# Reading a minibinder's interface with CbiX

The target is the bacterial cobalamin biosynthesis protein CbiX.

Target sequence: MHATILFGHGSRDPAWRKPIDSVAESMRQLSPGSCVRCAFLEITTPDLNSVTAELVATEIKQITIVPMFLGVGRHAREDLPILLNDLRNTYPAVEFILRPSVGEDPRVIEMLAKLSLSEL

Starting binder: SDEAYRRLRAEMQSELDYLRNNGGDSPEDQAEMKILKILIAILDVAKARGNEELISIMAHFFPQ

Here is the predicted structure of the unmutated complex.
């Protein structure tokens, strides 16, 4: 049993999560029955700990975390390793796989460049 | 808006400046500085083309 967490920064504006939610919905359409959740570093609920606790309660044994960051930022760079270490200690029977952030993928960068150059 | 663009650009530049001034020697830091320079260039093109939707989307993937 596997789950994916799309991990965003968070915002005071509750509507700011919508693009991340859209990625999650697209993943479910591309792979029906896939378990995809969204979690946020700060401000926006739910946070990483609460989503992980819910997934473990459904007997998920592998969780892949995808940082939805174009730039990791100073605080996320420092905080994410600590959060992941805490999760691994709290749930030693769960395999946590941390993916590179989406901004590190050259295909994402190329897509953004193409979108920036396209006619509106 | 101009405000959304200026805010996001300032955040990207601030992170780039931090890495330049407080280390930036590791391969990871150098790779992040390269990505930030590219993102700033992409954001500037989006602004010049009036692509406010792309600017807003990019902001959702960067710290507030």
């Amino acid at each position: 049993m596997h789950a994916t967490i799309l991990f965003g920064h968070g915002s005071r504006d509750p509507a700011w999560r919508k693009p991340i939610d859209s990625v999650a919905e697209s993943m479910r359409q591309l792979s029906p029955g896939s378990c995809v959740r969204c979690a946020f570093l700060e401000i926006t609920t739910p946070d990483l700990n609460s989503v992980t606790a819910e997934l473990v309660a459904t007997e998920i044994k592998q969780i892949t975390i995808v940082p939805m960051f174009l730039g990791v930022g100073r605080h996320a760079r420092e905080d994410l390793p600590i959060l992941l270490n805490d999760l691994r200690n709290t749930y030693p029977a769960v395999e946590f796989i941390l993916r590179p952030s989406v901004g590190e993928d050259p295909r994402v960068i190329e897509m953004l460049a193409k979108l920036s150059l396209s006619e509106l | 808006s101009d405000e959304a663009y200026r805010r996001l650009r300032a955040e990207m530049q601030s992170e780039l400046d931090y890495l330049r001034n407080n280390g930036g020697d590791s391969p990871e830091d150098q790779a992040e500085m390269k990505i930030l320079k590219i993102l700033i260039a992409i954001l500037d093109v989006a602004k010049a083309r009036g692509n406010e939707e792309l600017i807003s989307i990019m902001a959702h993937f960067f710290p507030q």

Every structure here is a computer model of the two proteins together, and every binding outcome is predicted from those models rather than measured.

## The binder's helices and the loop after helix 2

The first variant, I38T/N51Y, puts a small polar side chain in the binder's helix 2 and an aromatic ring in the following loop. The starting binder has no reliable placement on CbiX, so neither old residue can be assigned a partner. Predicted affinity is about the same. The variant's placement is also uncertain, and the starting sequence remains the working design, the one against which changes are judged.

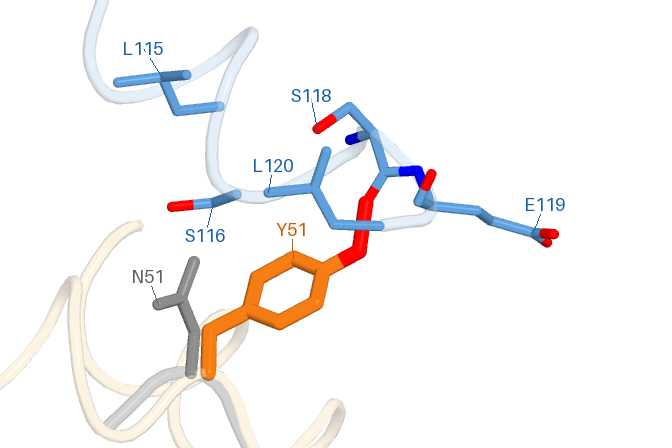
Binder change N51Y, with the old side chain in gray, the new one in orange and target residues, including L115, S116 and L120, in blue. Here and below, any dashes link polar atoms that lie close in one sampled model; the text goes by what most predictions agree on, which may be fewer bonds.

R49F replaces a positively charged arginine in helix 2, its contacts unknown, with a hydrophobic ring. Computed binding goes down. Arginine's charge or hydrogen bonding may be useful here, but there is no trustworthy complex in which to check that idea.

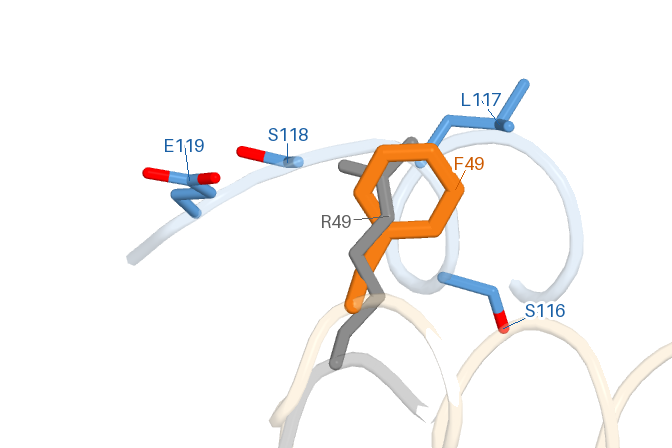
Binder change R49F with target residues S116, L117, S118 and E119.

N51L exchanges the loop asparagine, still without a known partner, for a nonpolar residue of similar size. Predicted affinity holds about level. The model again leaves the binder's position unresolved, and N51 stays.

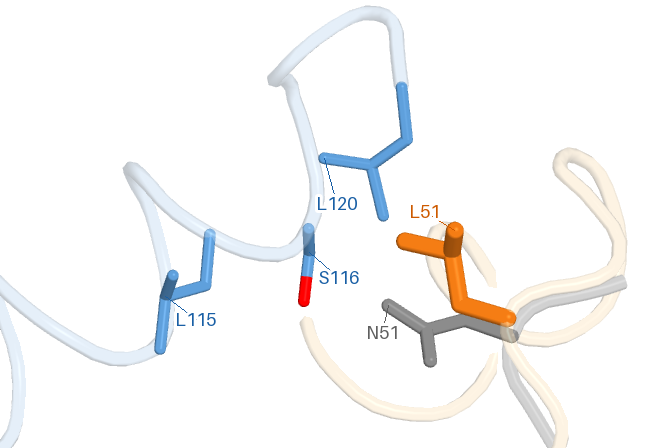
Binder change N51L with target residues L115, S116 and L120.

In helix 1, E15W swaps a glutamate with no assignable contacts for a bulky tryptophan. Predicted affinity is lower. Either the lost negative charge or the added bulk could be responsible, and the uncertain structure cannot separate them.

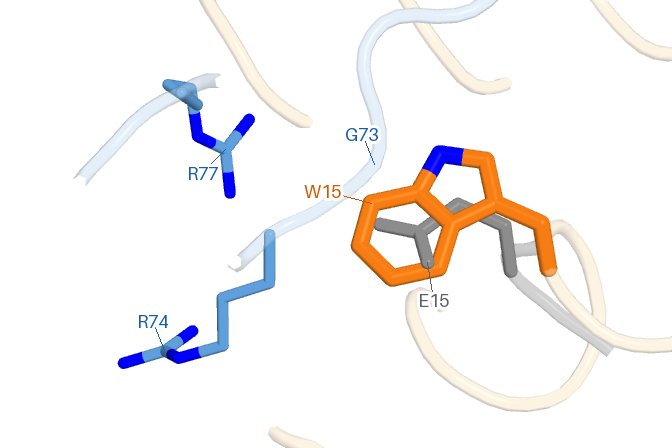
Binder change E15W with target residues G73, R74 and R77.

G50F adds a large ring at a loop glycine whose position relative to the target is undetermined. Computed binding is essentially unchanged. The extra hydrophobic surface does not settle the binder onto CbiX, and the change is set aside.

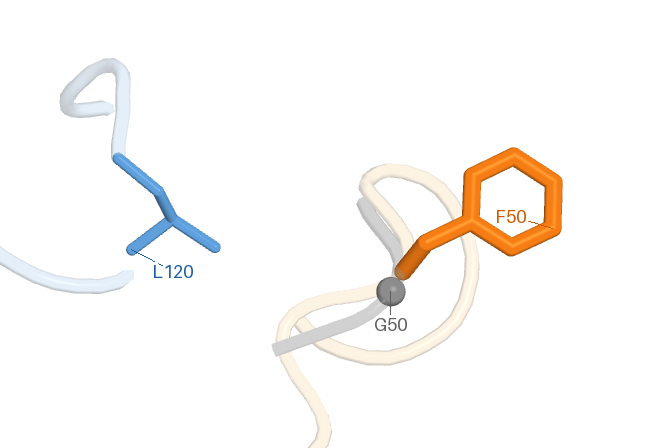
Binder change G50F with target residue L120.

In helix 3, L54Y turns a leucine, likewise without known partners, into a larger residue tipped with a hydroxyl. Predicted affinity decreases. Tyrosine may fit the available space less well, though no dependable contacts are available to support this.

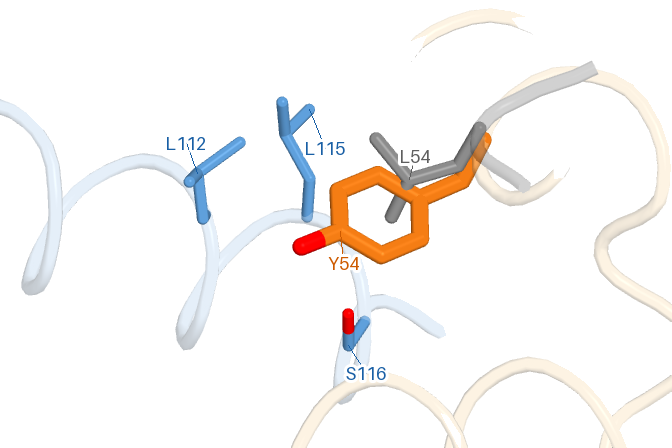
Binder change L54Y with target residues L112, L115 and S116.

About one turn farther along, I57F replaces a branched isoleucine, whose contacts are also undefined, with phenylalanine. Computed binding goes up sharply, and this variant becomes the working design. The binder now takes a well-defined position, with F57 resting against target P19. Aromatic rings often stack favorably on proline, and this pairing plausibly helps seat helix 3 so that the rest of the interface can form.

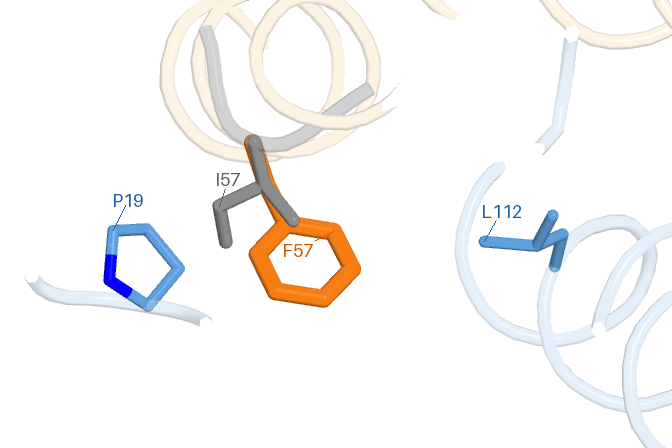
Binder change I57F with target residues P19 and L112.

## Target L117 and the loop around target L70

R49L shortens and neutralizes the arginine at the end of helix 2. In the working design, R49 lies against target L117 and hydrogen-bonds to its backbone. Predicted affinity is far lower. Leucine still touches L117, and binder P63 gains a contact with target G73, but the hydrogen bond is gone. The likely lesson, consistent with R49F, is that hydrophobic contact cannot replace arginine's polar tip.

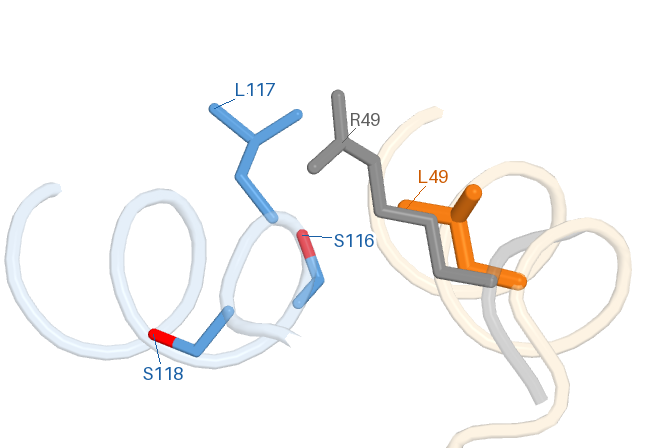
Binder change R49L with target residues S116, L117 and S118.

F61I/F62L makes neighboring aromatic residues aliphatic. Binder F61, at the end of helix 3, sits against target M68, F69 and L70, and its backbone hydrogen-bonds to the backbones of target L70 and G71. Binder F62, in the tail beyond, also touches L70 and G71. Computed binding goes down steeply. The model can no longer place the binder reliably, which suggests that the rings help anchor it, although the paired changes conceal each one's share.

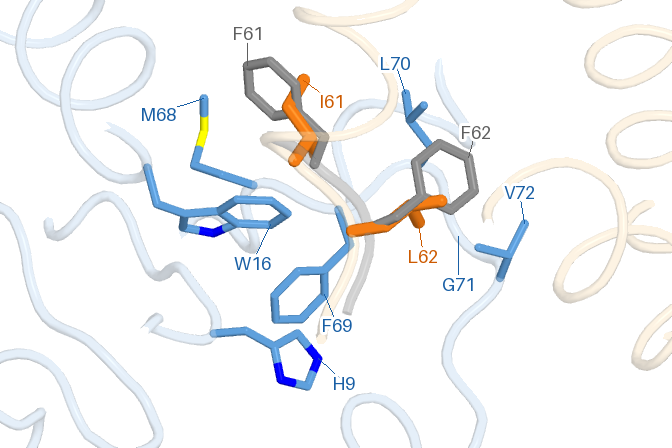
Binder changes F61I/F62L with target residues including M68, F69, L70 and G71.

F61L alone replaces the ring that meets target M68, F69 and L70. Predicted affinity decreases greatly. L61 touches target I20 and L70 and keeps the backbone bond to L70, but loses M68, F69 and the bond to G71. Contacts shift elsewhere too: binder I35 leaves target G103, while binder E15, F57 and P63 gain interactions with target R74, L112 and G71, respectively. Leucine apparently lacks the reach and flat surface needed to hold this segment against the target loop.

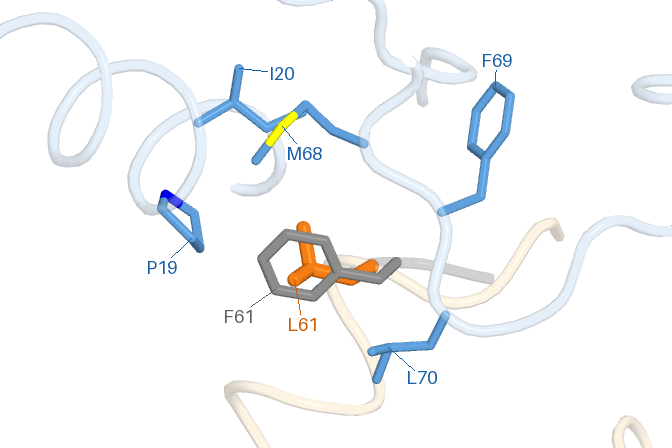
Binder change F61L with target residues P19, I20, M68, F69 and L70.

F62L makes the same exchange next door, where phenylalanine covers target L70 and G71. Predicted affinity is much lower. L62 retains only L70, and binder F61 loses its backbone bond to target G71. In helix 2, I35 and L39 part from target G103 and I109, although I42 gains a hydrogen bond to target S116. Each ring therefore matters individually, and F62 probably helps position its neighbor's backbone.

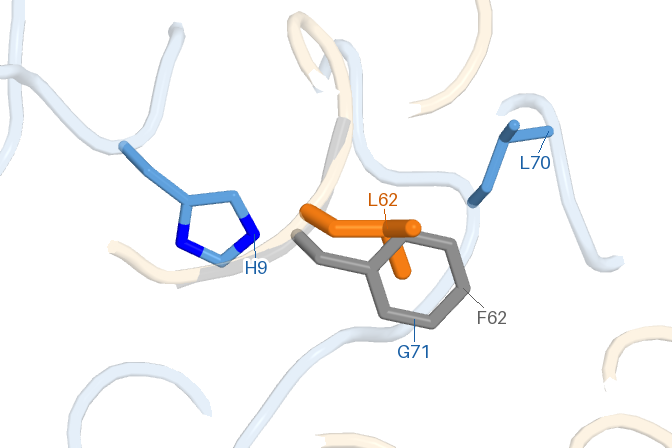
Binder change F62L with target residues H9, L70 and G71.

## The target's arginines and the helix around target S116

E15D keeps the negative charge in helix 1 but shortens the side chain by one carbon. Binder E15 touches target G73 and forms salt bridges with target R74 and R77. Computed binding stays about where it was, and E15 is retained. D15 keeps the bridge to R77, loses the one to R74 and hydrogen-bonds to the G73 backbone. These effects may roughly cancel. Together with E15W, the result suggests that an acid of either length suits this positive patch.

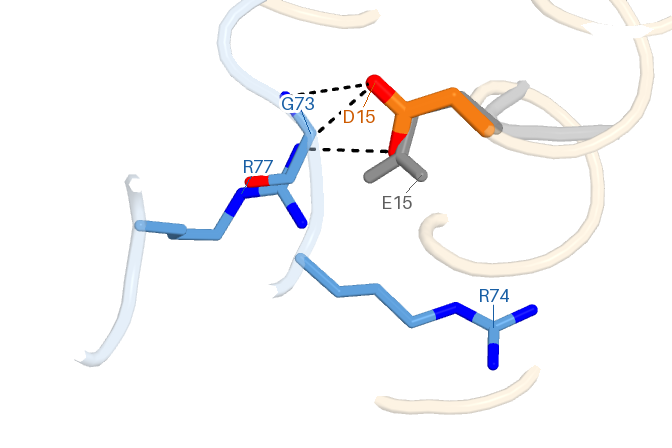
Binder change E15D with target residues G73, R74 and R77.

V45T replaces a methyl group with a hydroxyl in helix 2, where valine rests on target S116 and L117. Predicted affinity increases, and T45 joins F57 in the working design. Threonine touches the same residues, so the contacts do not explain the gain. A similarly shaped but more polar side chain may suit the serine and the end of the target helix, though no new hydrogen bond appears.

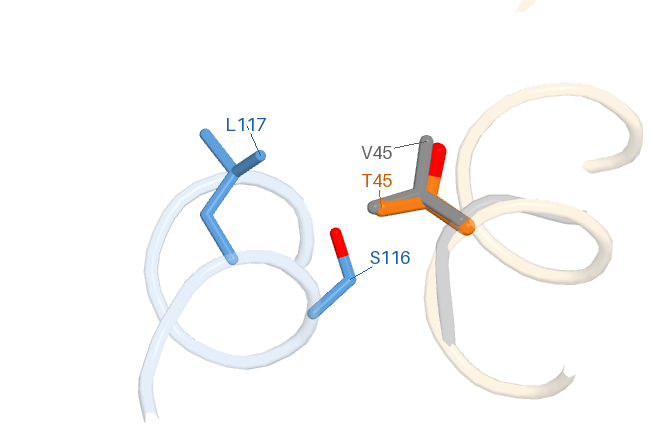
Binder change V45T with target residues S116 and L117.

N51Y now comes on its own, in a design where binder N51 hydrogen-bonds to the backbone of target L115. Computed binding goes down. Tyrosine lies against target L115 and L120 but gives up the hydrogen bond, apparently a poor trade. The earlier N51 variants may have made little difference because that binder had no settled position in which the bond could matter.

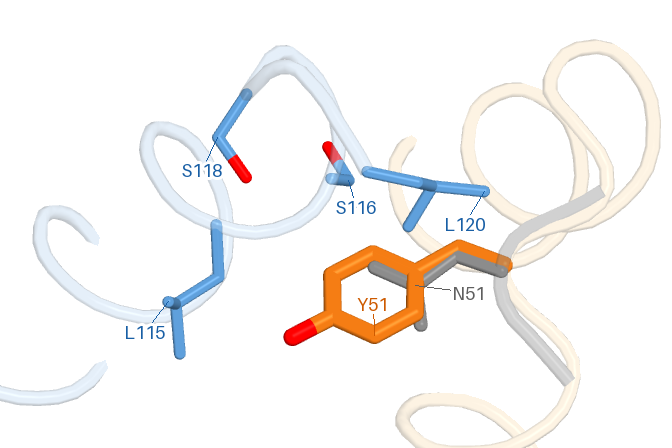
Binder change N51Y with target residues L115, S116, S118 and L120.

I38A/L43N removes hydrophobic bulk from helix 2. Binder I38 only grazes target I109, and L43 has no consistent contact with CbiX. Predicted affinity is higher, and both changes enter the working design. A38 still just brushes I109 and N43 has no regular target partner, but binder M58 in helix 3 now meets target L112. The helices may settle a little differently against the target. Neither change is tested alone, so the credit stays with the pair.

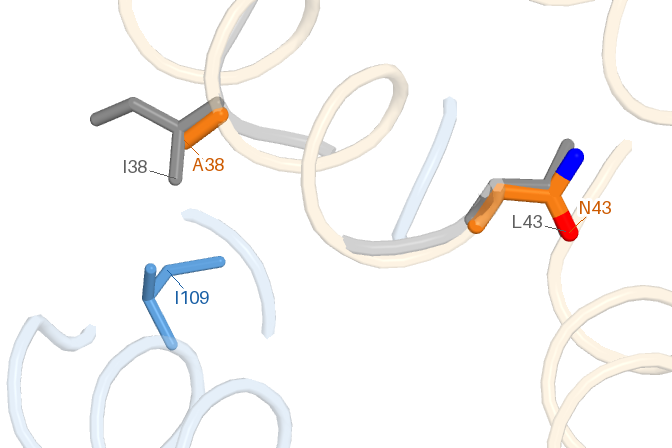
Binder changes I38A/L43N with target residue I109.

## The ends of binder helices 2 and 3

R49P puts proline in place of the arginine that contacts target L117 and bonds to its backbone. Predicted affinity decreases sharply. The complex becomes too uncertain to read contacts from. Proline cannot supply arginine's hydrogen bond, and it lacks the backbone NH that a helix normally uses, so it may disturb both the interface and the end of helix 2.

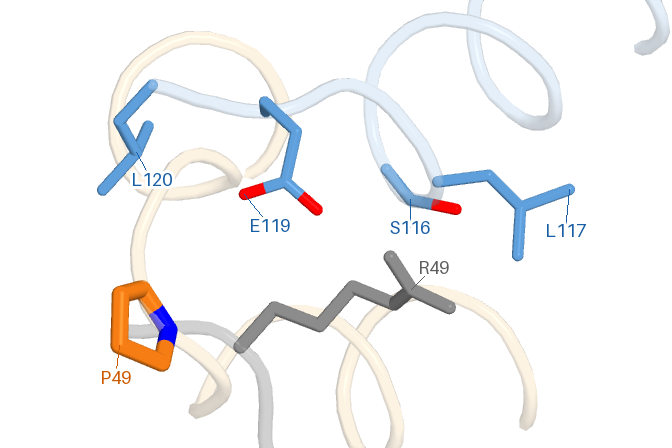
Binder change R49P, superimposed on the working design's pose, with target residues S116, L117, E119 and L120.

F61I/Q64R alters helix 3 and the tail. In the current working design, F61 meets target P19 as well as M68, F69 and L70, and retains its backbone bonds to L70 and G71. Binder Q64 hydrogen-bonds to target S11 and leans on target W16. Computed binding goes down by a wide margin, and no dependable placement remains. Given F61L, losing the ring is a plausible cause, but the effect of Q64R cannot be separated out.

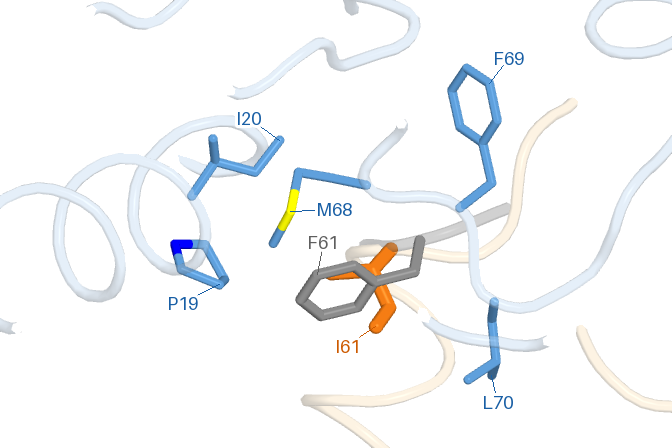
Binder change F61I with target residues P19, I20, M68, F69 and L70.

A59F/F62L adds a ring where binder A59 touches target W16 and removes the one lying on target L70 and G71. Predicted affinity is far lower. F59 still contacts W16, while L62 leaves the L70 loop and only skims target H9 and W16. Binder F61 loses its bond to target G71 and M58 loses target L112, although E15 gains a bond to the backbone of target R74. The lost G71 bond echoes F62L alone, suggesting that a ring at position 59 cannot stand in for one at 62.

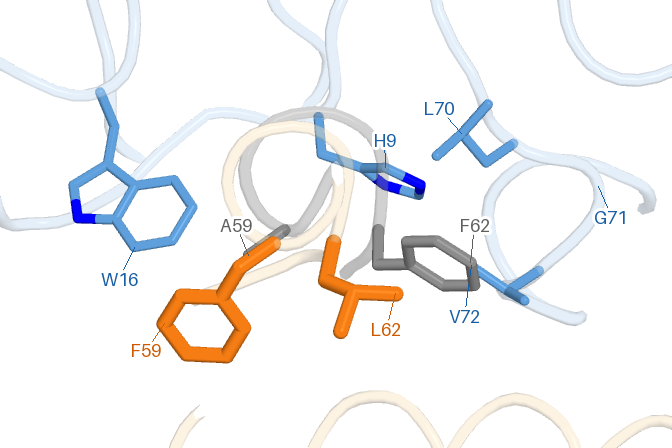
Binder changes A59F/F62L with target residues H9, W16, L70, G71 and V72.

A46S adds a hydroxyl to a helix 2 alanine that makes only glancing contact with target S116. Predicted affinity is practically unchanged, so A46 stays. Serine's contact with S116 is also marginal, and binder P63 picks up target G73 with no evident benefit. Position 46 probably lies too near the edge of the interface for so small a change to matter.

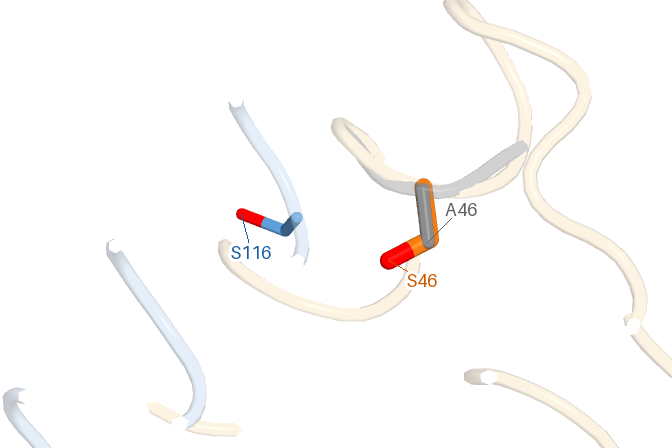
Binder change A46S with target residue S116.

## What CbiX wants from a binder

The best design of the series carries I38A/L43N/V45T/I57F. It has a confidently modeled interface and far higher predicted affinity than the starting binder.

Final binder: SDEAYRRLRAEMQSELDYLRNNGGDSPEDQAEMKILKALIAINDTAKARGNEELISFMAHFFPQ

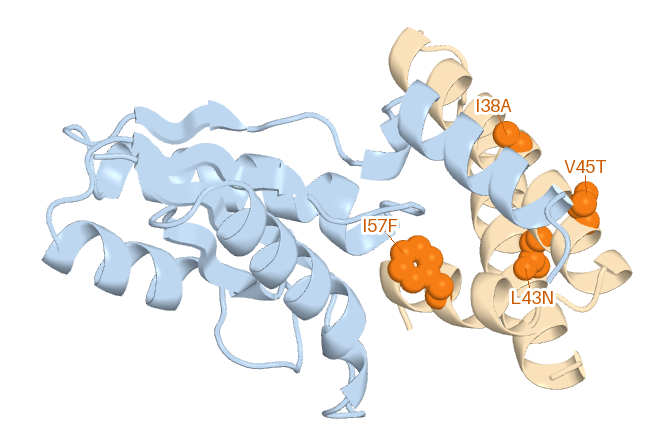
The whole final complex, with the target in pale blue, the binder in pale orange and side chains that differ from the start as orange spheres.

The predictions most strongly favor phenylalanine at binder positions 57, 61 and 62. F57 lies on target P19, while F61 and F62 cover the target loop from M68 to G71, where the two backbones pair. Hydrophobicity alone seems insufficient, since isoleucine at 57 or leucine at 61 or 62 gives much lower predicted affinity.

Around target L115 to L117, the models favor side chains that can hydrogen-bond to the target's backbone, namely binder R49 and N51, along with threonine over valine at 45. Facing target R74 and R77, they favor an acid at binder position 15, with glutamate and aspartate about equal.

Binder L39, I42, L54 and M58 supply nonpolar contact along the target helix from I109 to S116, though only L54 is varied here. At the more peripheral positions 38 and 43, alanine and asparagine are favored as a pair, and position 46 accepts alanine or serine. The predictions argue against removing the phenylalanine rings, putting proline or a hydrophobic residue at 49, or placing tryptophan at 15 or tyrosine at 51 or 54.